# A nanobody meets a DUF4939 domain

The starting design is a nanobody that rests against a helical patch and neighbouring loops of a DUF4939 domain-containing protein from Elapidae.

Target: NEGGGRVSKLALPPAPPVRKSPVSMPEKFSGQMDKFPAFMGQCQLFISLRPEDFPTDRSKVGFMISLLTGQAANSATPLLVQDSPLLNHFQGFLQQMRVIWLHSESFWIKS

Starting nanobody: EVQLVESGGGVVQPGGSLRLSCVASRIISSLDFMAWYRQTPGNQRDWLATIFSGDITIYADSVKGRFTVSRDNAKNTVYLQMNSLRPEDTALYYCRDLERGYWGQGTLVTVSS

This is the structural model for those sequences.
């Protein structure tokens, strides 16, 4: 019983991570529409492999917003200024990103 | 090998304040994705706050308005300012490098009269 019932003063922190993250940090996204699907996939993969690091939808949304630059960051600024409910609703945030960056790719819809 | 070192813990009365520091070793080249957690005996580790690049911060509801996370890149240090402390804030506090997965060793905060 590693942490329970022992005389440790507090429950010990978990051991160092079993492994380093198996995926690199996603590349920042500046609004280049052809790179948006990869950005979405990289973010979702990174999040899925570390559930304990993303305990809330807000933590997942904050992570993705922190990786935005340029025009993409500008699209997220109103959410932050207004403390939008979308900050707390990960799937809603993803859908808004798709509307902004996939919706603008009319080729994707017609192909 | 220790990559993150927390300090600043101690004993404080309810309503008091403490500022925790987390100094990262030189192998941690950026503090773009850092978080604070706390743990009490026999319980799971509770997330408290995360600071991302661009100084975007988020907080658990239990500490929002009382705790503030910040960063000083020149000193390779992340801080947790804890105000209006309560007995339920008594815990071992950890920082974590979310990019690389490292944990600190923890600093003890005791809030008691």
């Amino acid at each position: 019983n590693e942490g329970g019932g022992r005389v440790s003063k507090l429950a010990l922190p978990p051991a160092p991570p079993v492994r380093k993250s198996p995926v690199s940090m996603p590349e920042k996204f500046s609004g280049q529409m052809d790179k948006f699907p990869a950005f979405m996939g990289q973010c979702q993969l990174f999040i899925s492999l570390r559930p304990e690091d993303f305990p809330t939808d807000r933590s997942k949304v904050g992570f993705m917003i922190s990786l935005l630059t340029g025009q993409a960051a500008n699209s997220a600024t109103p959410l932050l200024v207004q403390d939008s409910p979308l900050l707390n609703h990960f799937q809603g945030f993803l859908q808004q990103m798709r509307v902004i960056w996939l919706h603008s790719e009319s080729f994707w819809i017609k192909s | 090998e220790v990559q993150l070192v927390e300090s600043g813990g101690g004993v404080v009365q309810p309503g008091g304040s403490l500022r925790l520091s987390c100094v990262a070793s030189r192998i941690i080249s950026s503090l773009d994705f850092m978080a604070w957690y706390r743990q009490t005996p026999g319980n799971q580790r509770d997330w408290l706050a995360t600071i991302f690049s661009g100084d975007i911060t988020i907080y658990a509801d239990s500490v929002k308005g009382r705790f503030t996370v910040s960063r000083d890149n020149a000193k390779n240090t992340v801080y947790l300012q804890m105000n209006s402390l309560r007995p339920e804030d008594t815990a071992l506090y950890y920082c974590r490098d979310l990019e690389r997965g490292y944990w600190g060793q923890g600093t003890l905060v005791t809030v008691s009269s």

All structures and outcomes here are computed, and none has been tested by experiment. Numbering is sequential along each chain, with no antibody scheme.

Phe33 in CDR1 lies against the target's Met25, Phe46, Phe54 and Phe63. In CDR2, Phe52 covers target Gly62, Phe63 and Ser66, with the binder's Ile56 and Ile58 along the same helix. CDR3 meets target Asp53 through Leu98 and a salt bridge from Arg96. Each mutant is built on the current lead, the best design so far, and compared with it.

## CDR2 and CDR3 against the helical patch

F52S+E99D is predicted to bind far worse and is dropped. No reliable pose emerges. Serine removes the ring covering the target helix, and aspartate shortens the side chain beside target Met25, so either could be responsible.

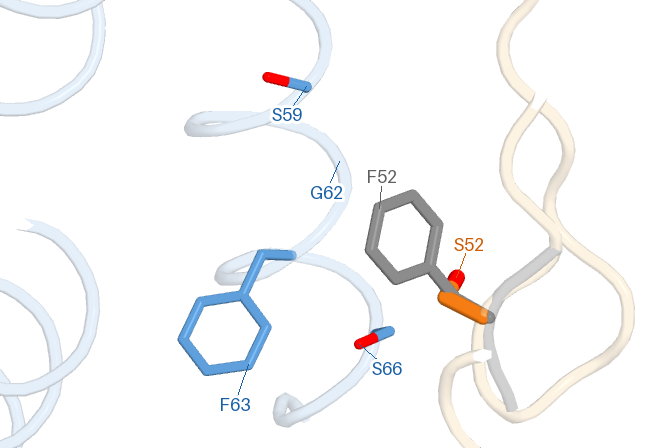
F52S is overlaid on the earlier pose near target Gly62, Phe63 and Ser66, with the old side chain gray, the new one orange and target residues blue. Only one of the repeated predictions is pictured each time, with dashes for its possible hydrogen bonds; the text follows the consensus of the predictions, so the two can differ.

With L31I+L98I, predicted affinity rises sharply, and this mutant becomes the current lead. Position 31 has no consistent contact before or after, while Ile98 meets target Asp53 as leucine did. The binder shifts: Phe52 gains target Ser59, Phe33 leaves target Phe54, and Ser53 loses its hydrogen bond to the target's Ser66 backbone. Isoleucine branches closer to the main chain and may seat the loops differently, but the contacts do not explain so large a gain.

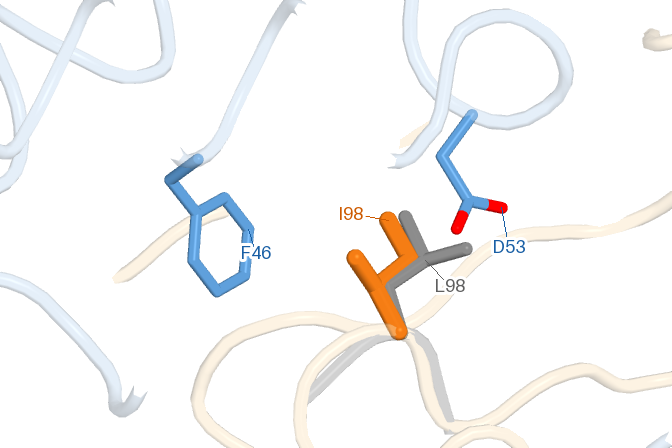
L98I is shown near target Phe46 and Asp53, with the old binder overlaid on the new pose.

I27G+S53W+E99Y underperforms badly in silico and cannot be placed with confidence. Ile27 had no stable contact, Ser53 grazed target Lys28 and Ser66, and Glu99 lay against target Met25. The new rings may crowd the interface, or glycine may loosen CDR1.

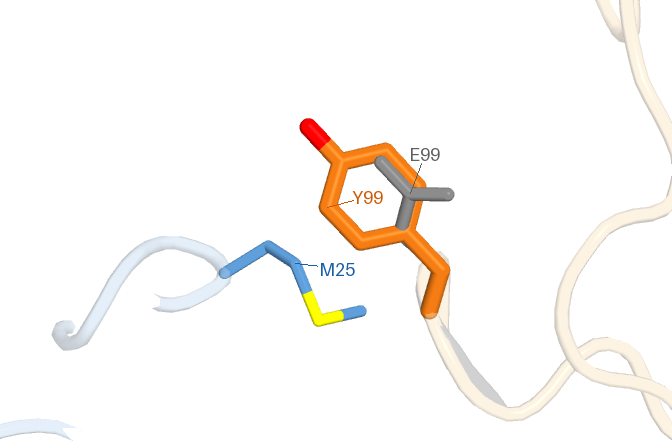
E99Y is overlaid on the earlier pose beside target Met25.

F52V+Y102F is predicted to be strongly deleterious, leaving the pose uncertain. Tyr102 had no regular partner, so suspicion falls on valine, which is probably too short to span target Ser59, Gly62, Phe63 and Ser66 as the ring did.

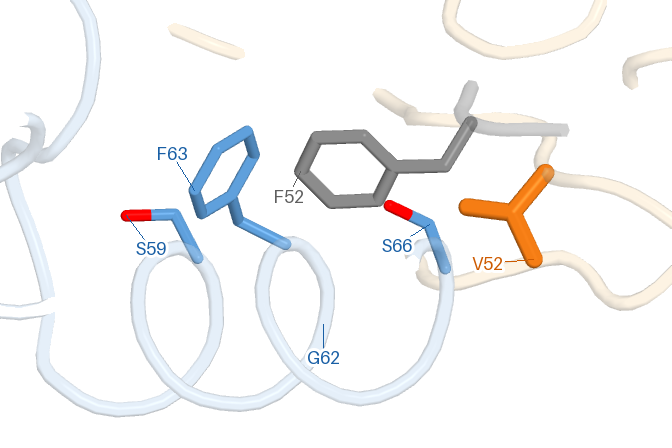
F52V is shown with target Ser59, Gly62, Phe63 and Ser66.

F52W is predicted to bind better and is carried forward. Tryptophan keeps target Ser59, Gly62 and Phe63, trades Ser66 for Phe54, and hydrogen-bonds to the Ser59 backbone. As the pose adjusts, the binder's Ile98 backbone also bonds to target Arg50. Glycine leaves room on a helix surface, and the indole plausibly fills it while offering an NH donor that phenylalanine lacks.

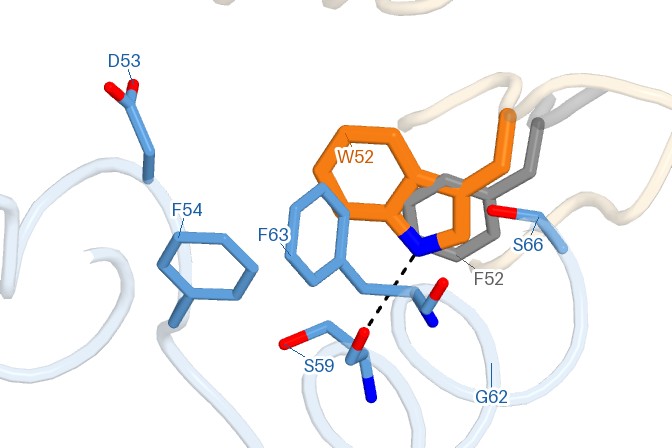
F52W is shown among target Phe54, Ser59, Gly62 and Phe63.

Predicted affinity falls steeply with the double reversion W52F+I98L. Phe52 gives up target Phe54 and Ser59, including the hydrogen bond, and returns to Ser66. Leu98 keeps target Arg50 and Asp53 but loses Phe46. Both losses may matter, and the current lead retains Trp52 and Ile98.

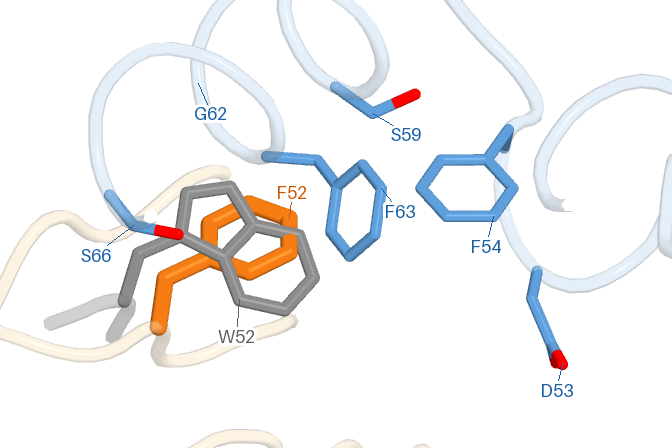
W52F is shown with target Phe54, Ser59, Phe63 and Ser66.

F33L+W52E+S53K is predicted to bind much worse, with no dependable pose. It removes both rings that meet target Phe63 and adds charges at 52 and 53. Burying glutamate where tryptophan sat would probably be costly, though its effect is not isolated.

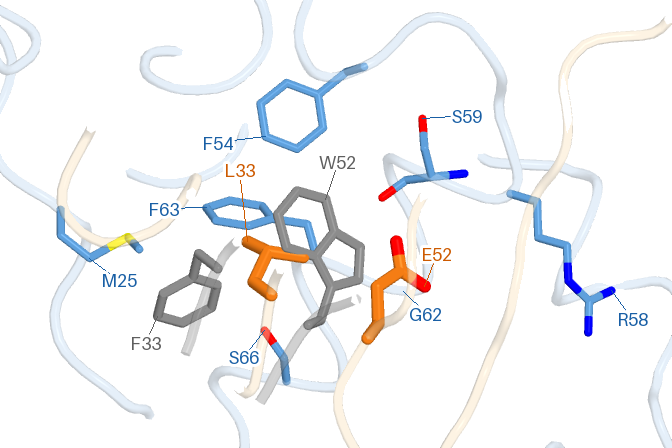
W52E and F33L are shown near target Met25, Phe54, Gly62 and Phe63.

## The rim and its neighbours

S29T+S53L+R100K outperforms the current lead in silico and replaces it. Position 29 still has no lasting contact, Leu53 brushes target Lys28 as well as Ser66, and position 100 swaps a faint contact with target Arg19 for one with Lys20. The binder's Phe33 also gains target Leu67. These small changes do not single out a cause.

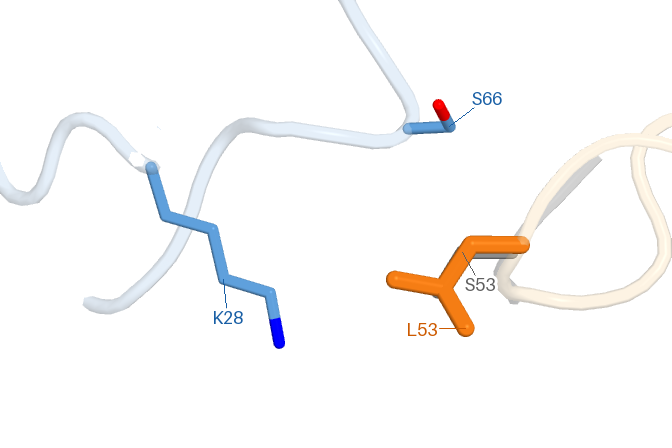
S53L is shown beside target Lys28 and Ser66.

Y102P sends predicted affinity far down, and no convincing pose remains. Tyr102 has no persistent target contact, so lost contacts cannot explain this. Proline restricts the backbone and removes its NH, which may distort the base of CDR3.

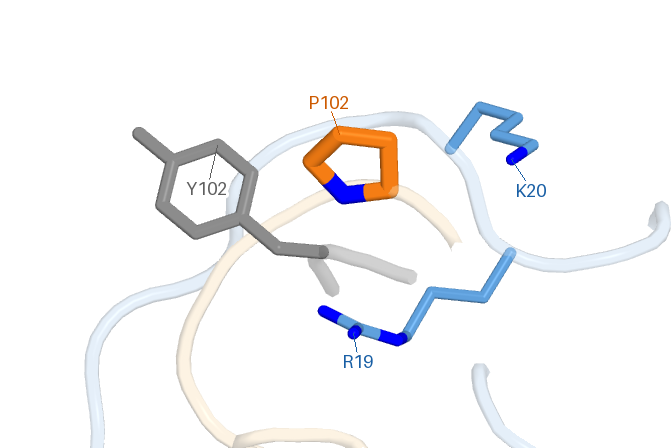
Y102P is shown with target Arg19 and Lys20.

F33Q+L53S+G101Q is predicted to be highly deleterious. Gln33 keeps target Met25 but loses Phe63 and Leu67, while position 53 keeps its light contacts. In the shifted pose, the binder's Trp52 loses target Phe54 and its bond to Ser59. Gln101 gains a hydrogen bond to target Arg50, apparently too little to offset the disturbed hydrophobic centre.

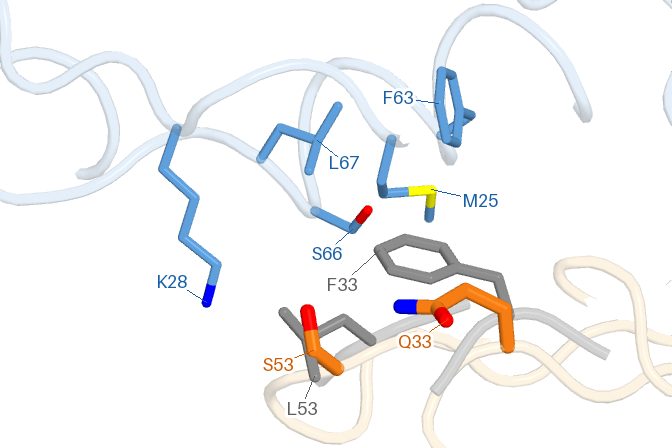
F33Q and L53S are shown with target Met25, Lys28, Phe63, Ser66 and Leu67.

L53T+I56D underperforms by a wide margin in silico and has no trustworthy pose. Leu53 only skimmed the target, whereas Ile56 rested on target Gly62, Ile65 and Ser66. A charged aspartate probably suits that largely nonpolar spot poorly.

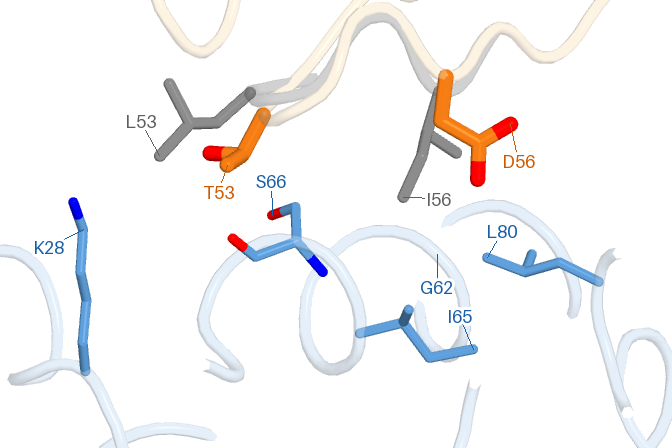
I56D and L53T are overlaid on the earlier pose near target Lys28, Gly62, Ile65 and Ser66.

## The hydrophobic centre and the acidic patch

For I56T+I98W, predicted binding is far worse and the placement unresolved. Threonine puts a hydroxyl where Ile56 met target Ile65, and tryptophan may be too bulky for Ile98's place by target Phe46 and Asp53. The two effects cannot be separated.

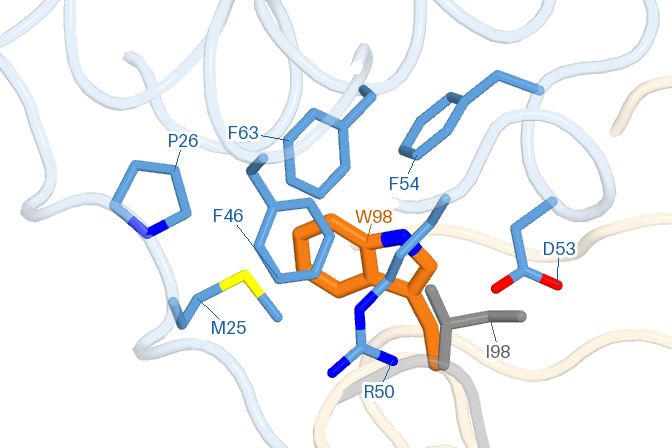
I98W is overlaid on the earlier pose near target Phe46, Arg50 and Asp53.

T29S+W52L+G54N is predicted to bind worse, though less drastically. Leu52 holds target Gly62 and Phe63 but loses Phe54 and the Ser59 hydrogen bond. Position 29 stays uninvolved, and Asn54 grazes target Ser66. The pose moves, pressing the binder's Leu53 against that serine while Phe33 leaves target Leu67 and Trp47 leaves target Thr56. Leucine seems to replace only part of what the indole supplies.

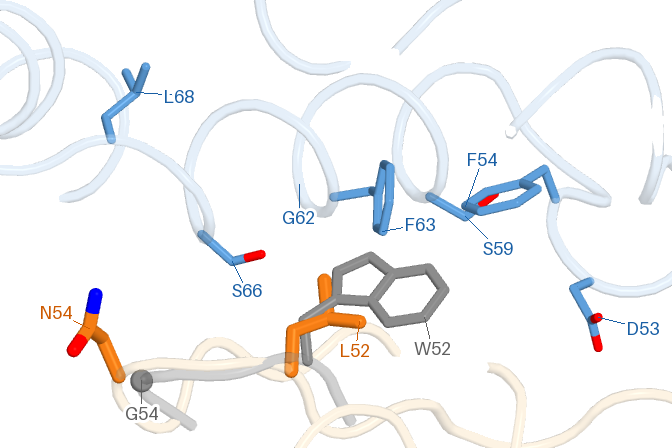
W52L and G54N are shown with target Phe54, Ser59, Gly62, Phe63 and Ser66.

F33L causes a large fall in predicted affinity, with no credible pose. Phe33 spanned target Met25, Phe63 and Leu67. Since leucine is also hydrophobic, this single substitution suggests that the site needs the ring's reach or flat shape.

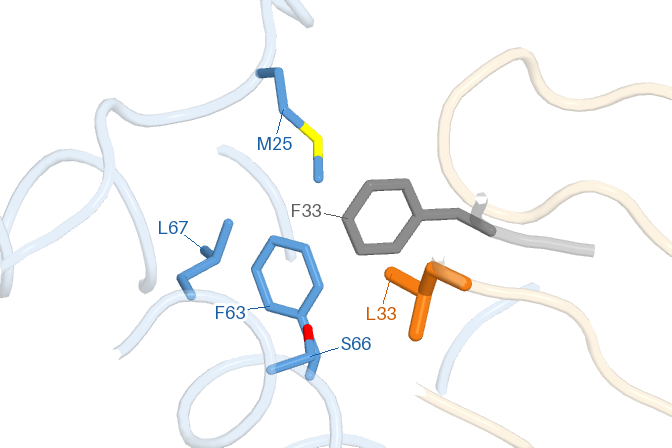
F33L is shown with target Met25, Phe63 and Leu67.

R96N is predicted to be severely deleterious, and the binder finds no clear position. Arg96 formed salt bridges with target Glu52 and Asp53. Asparagine is shorter and neutral, so it likely lacks both the reach and the charge for this acidic pair.

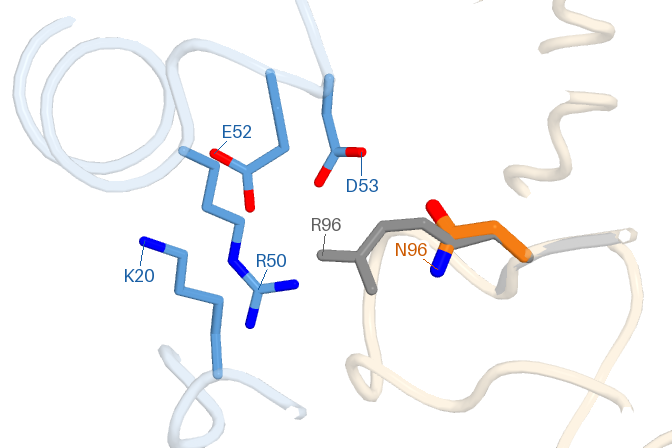
R96N is overlaid on the earlier pose near target Glu52 and Asp53.

F33G+L53W+I56T greatly underperforms in silico, without a reliable pose. It strips away the side chain facing target Met25 and Phe63, adds bulk near target Lys28, and makes the partner of target Ile65 more polar. Given F33L, losing the ring could be enough.

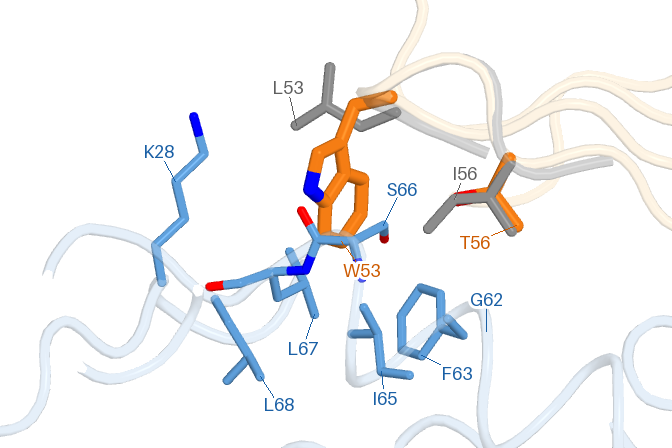
I56T and L53W are overlaid on the earlier pose near target Lys28, Ile65 and Ser66.

F33I+K100I is predicted to bind far worse, and its pose is undetermined. Lys100 only brushed target Lys20, so the likelier cause is that isoleucine cannot replace the ring against target Met25, Phe63 and Leu67.

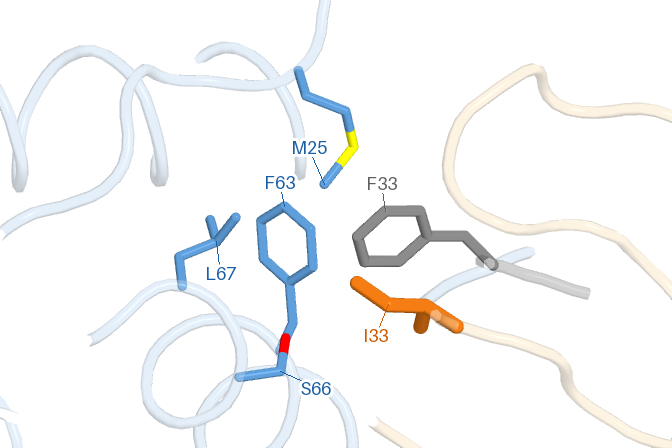
F33I is shown beside target Met25, Phe63 and Leu67.

## The whole interface

The best design overall carries S29T+L31I+F52W+S53L+L98I+R100K. It has a confidently modelled interface and is predicted to bind far better than the start.

Final nanobody: EVQLVESGGGVVQPGGSLRLSCVASRIITSIDFMAWYRQTPGNQRDWLATIWLGDITIYADSVKGRFTVSRDNAKNTVYLQMNSLRPEDTALYYCRDIEKGYWGQGTLVTVSS

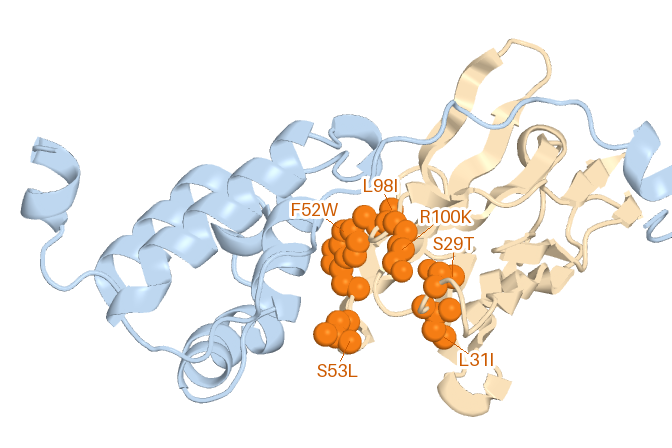
The final complex is shown with the target pale blue, the binder pale orange and side chains that differ from the start as orange spheres.

The predictions favor a binder with aromatic rings around target Phe63: phenylalanine at 33, reaching Met25 and Leu67, and tryptophan at 52, covering Gly62 and bonding to the Ser59 backbone. They also favor a long, positive arginine at 96 for target Glu52 and Asp53. Single substitutions support each of these choices.

Isoleucine looks preferable at binder positions 56 and 98, although that evidence comes from combined substitutions. The binder's Tyr37, Trp47, Ile58 and Trp103 add framework contacts but are never varied, while peripheral positions 29, 31, 53 and 100 accept some change. The predictions disfavor smaller or polar replacements for the central rings, loss of the arginine at 96 and proline at 102, and more tentatively, polar residues at 56 and a bulky ring at 98.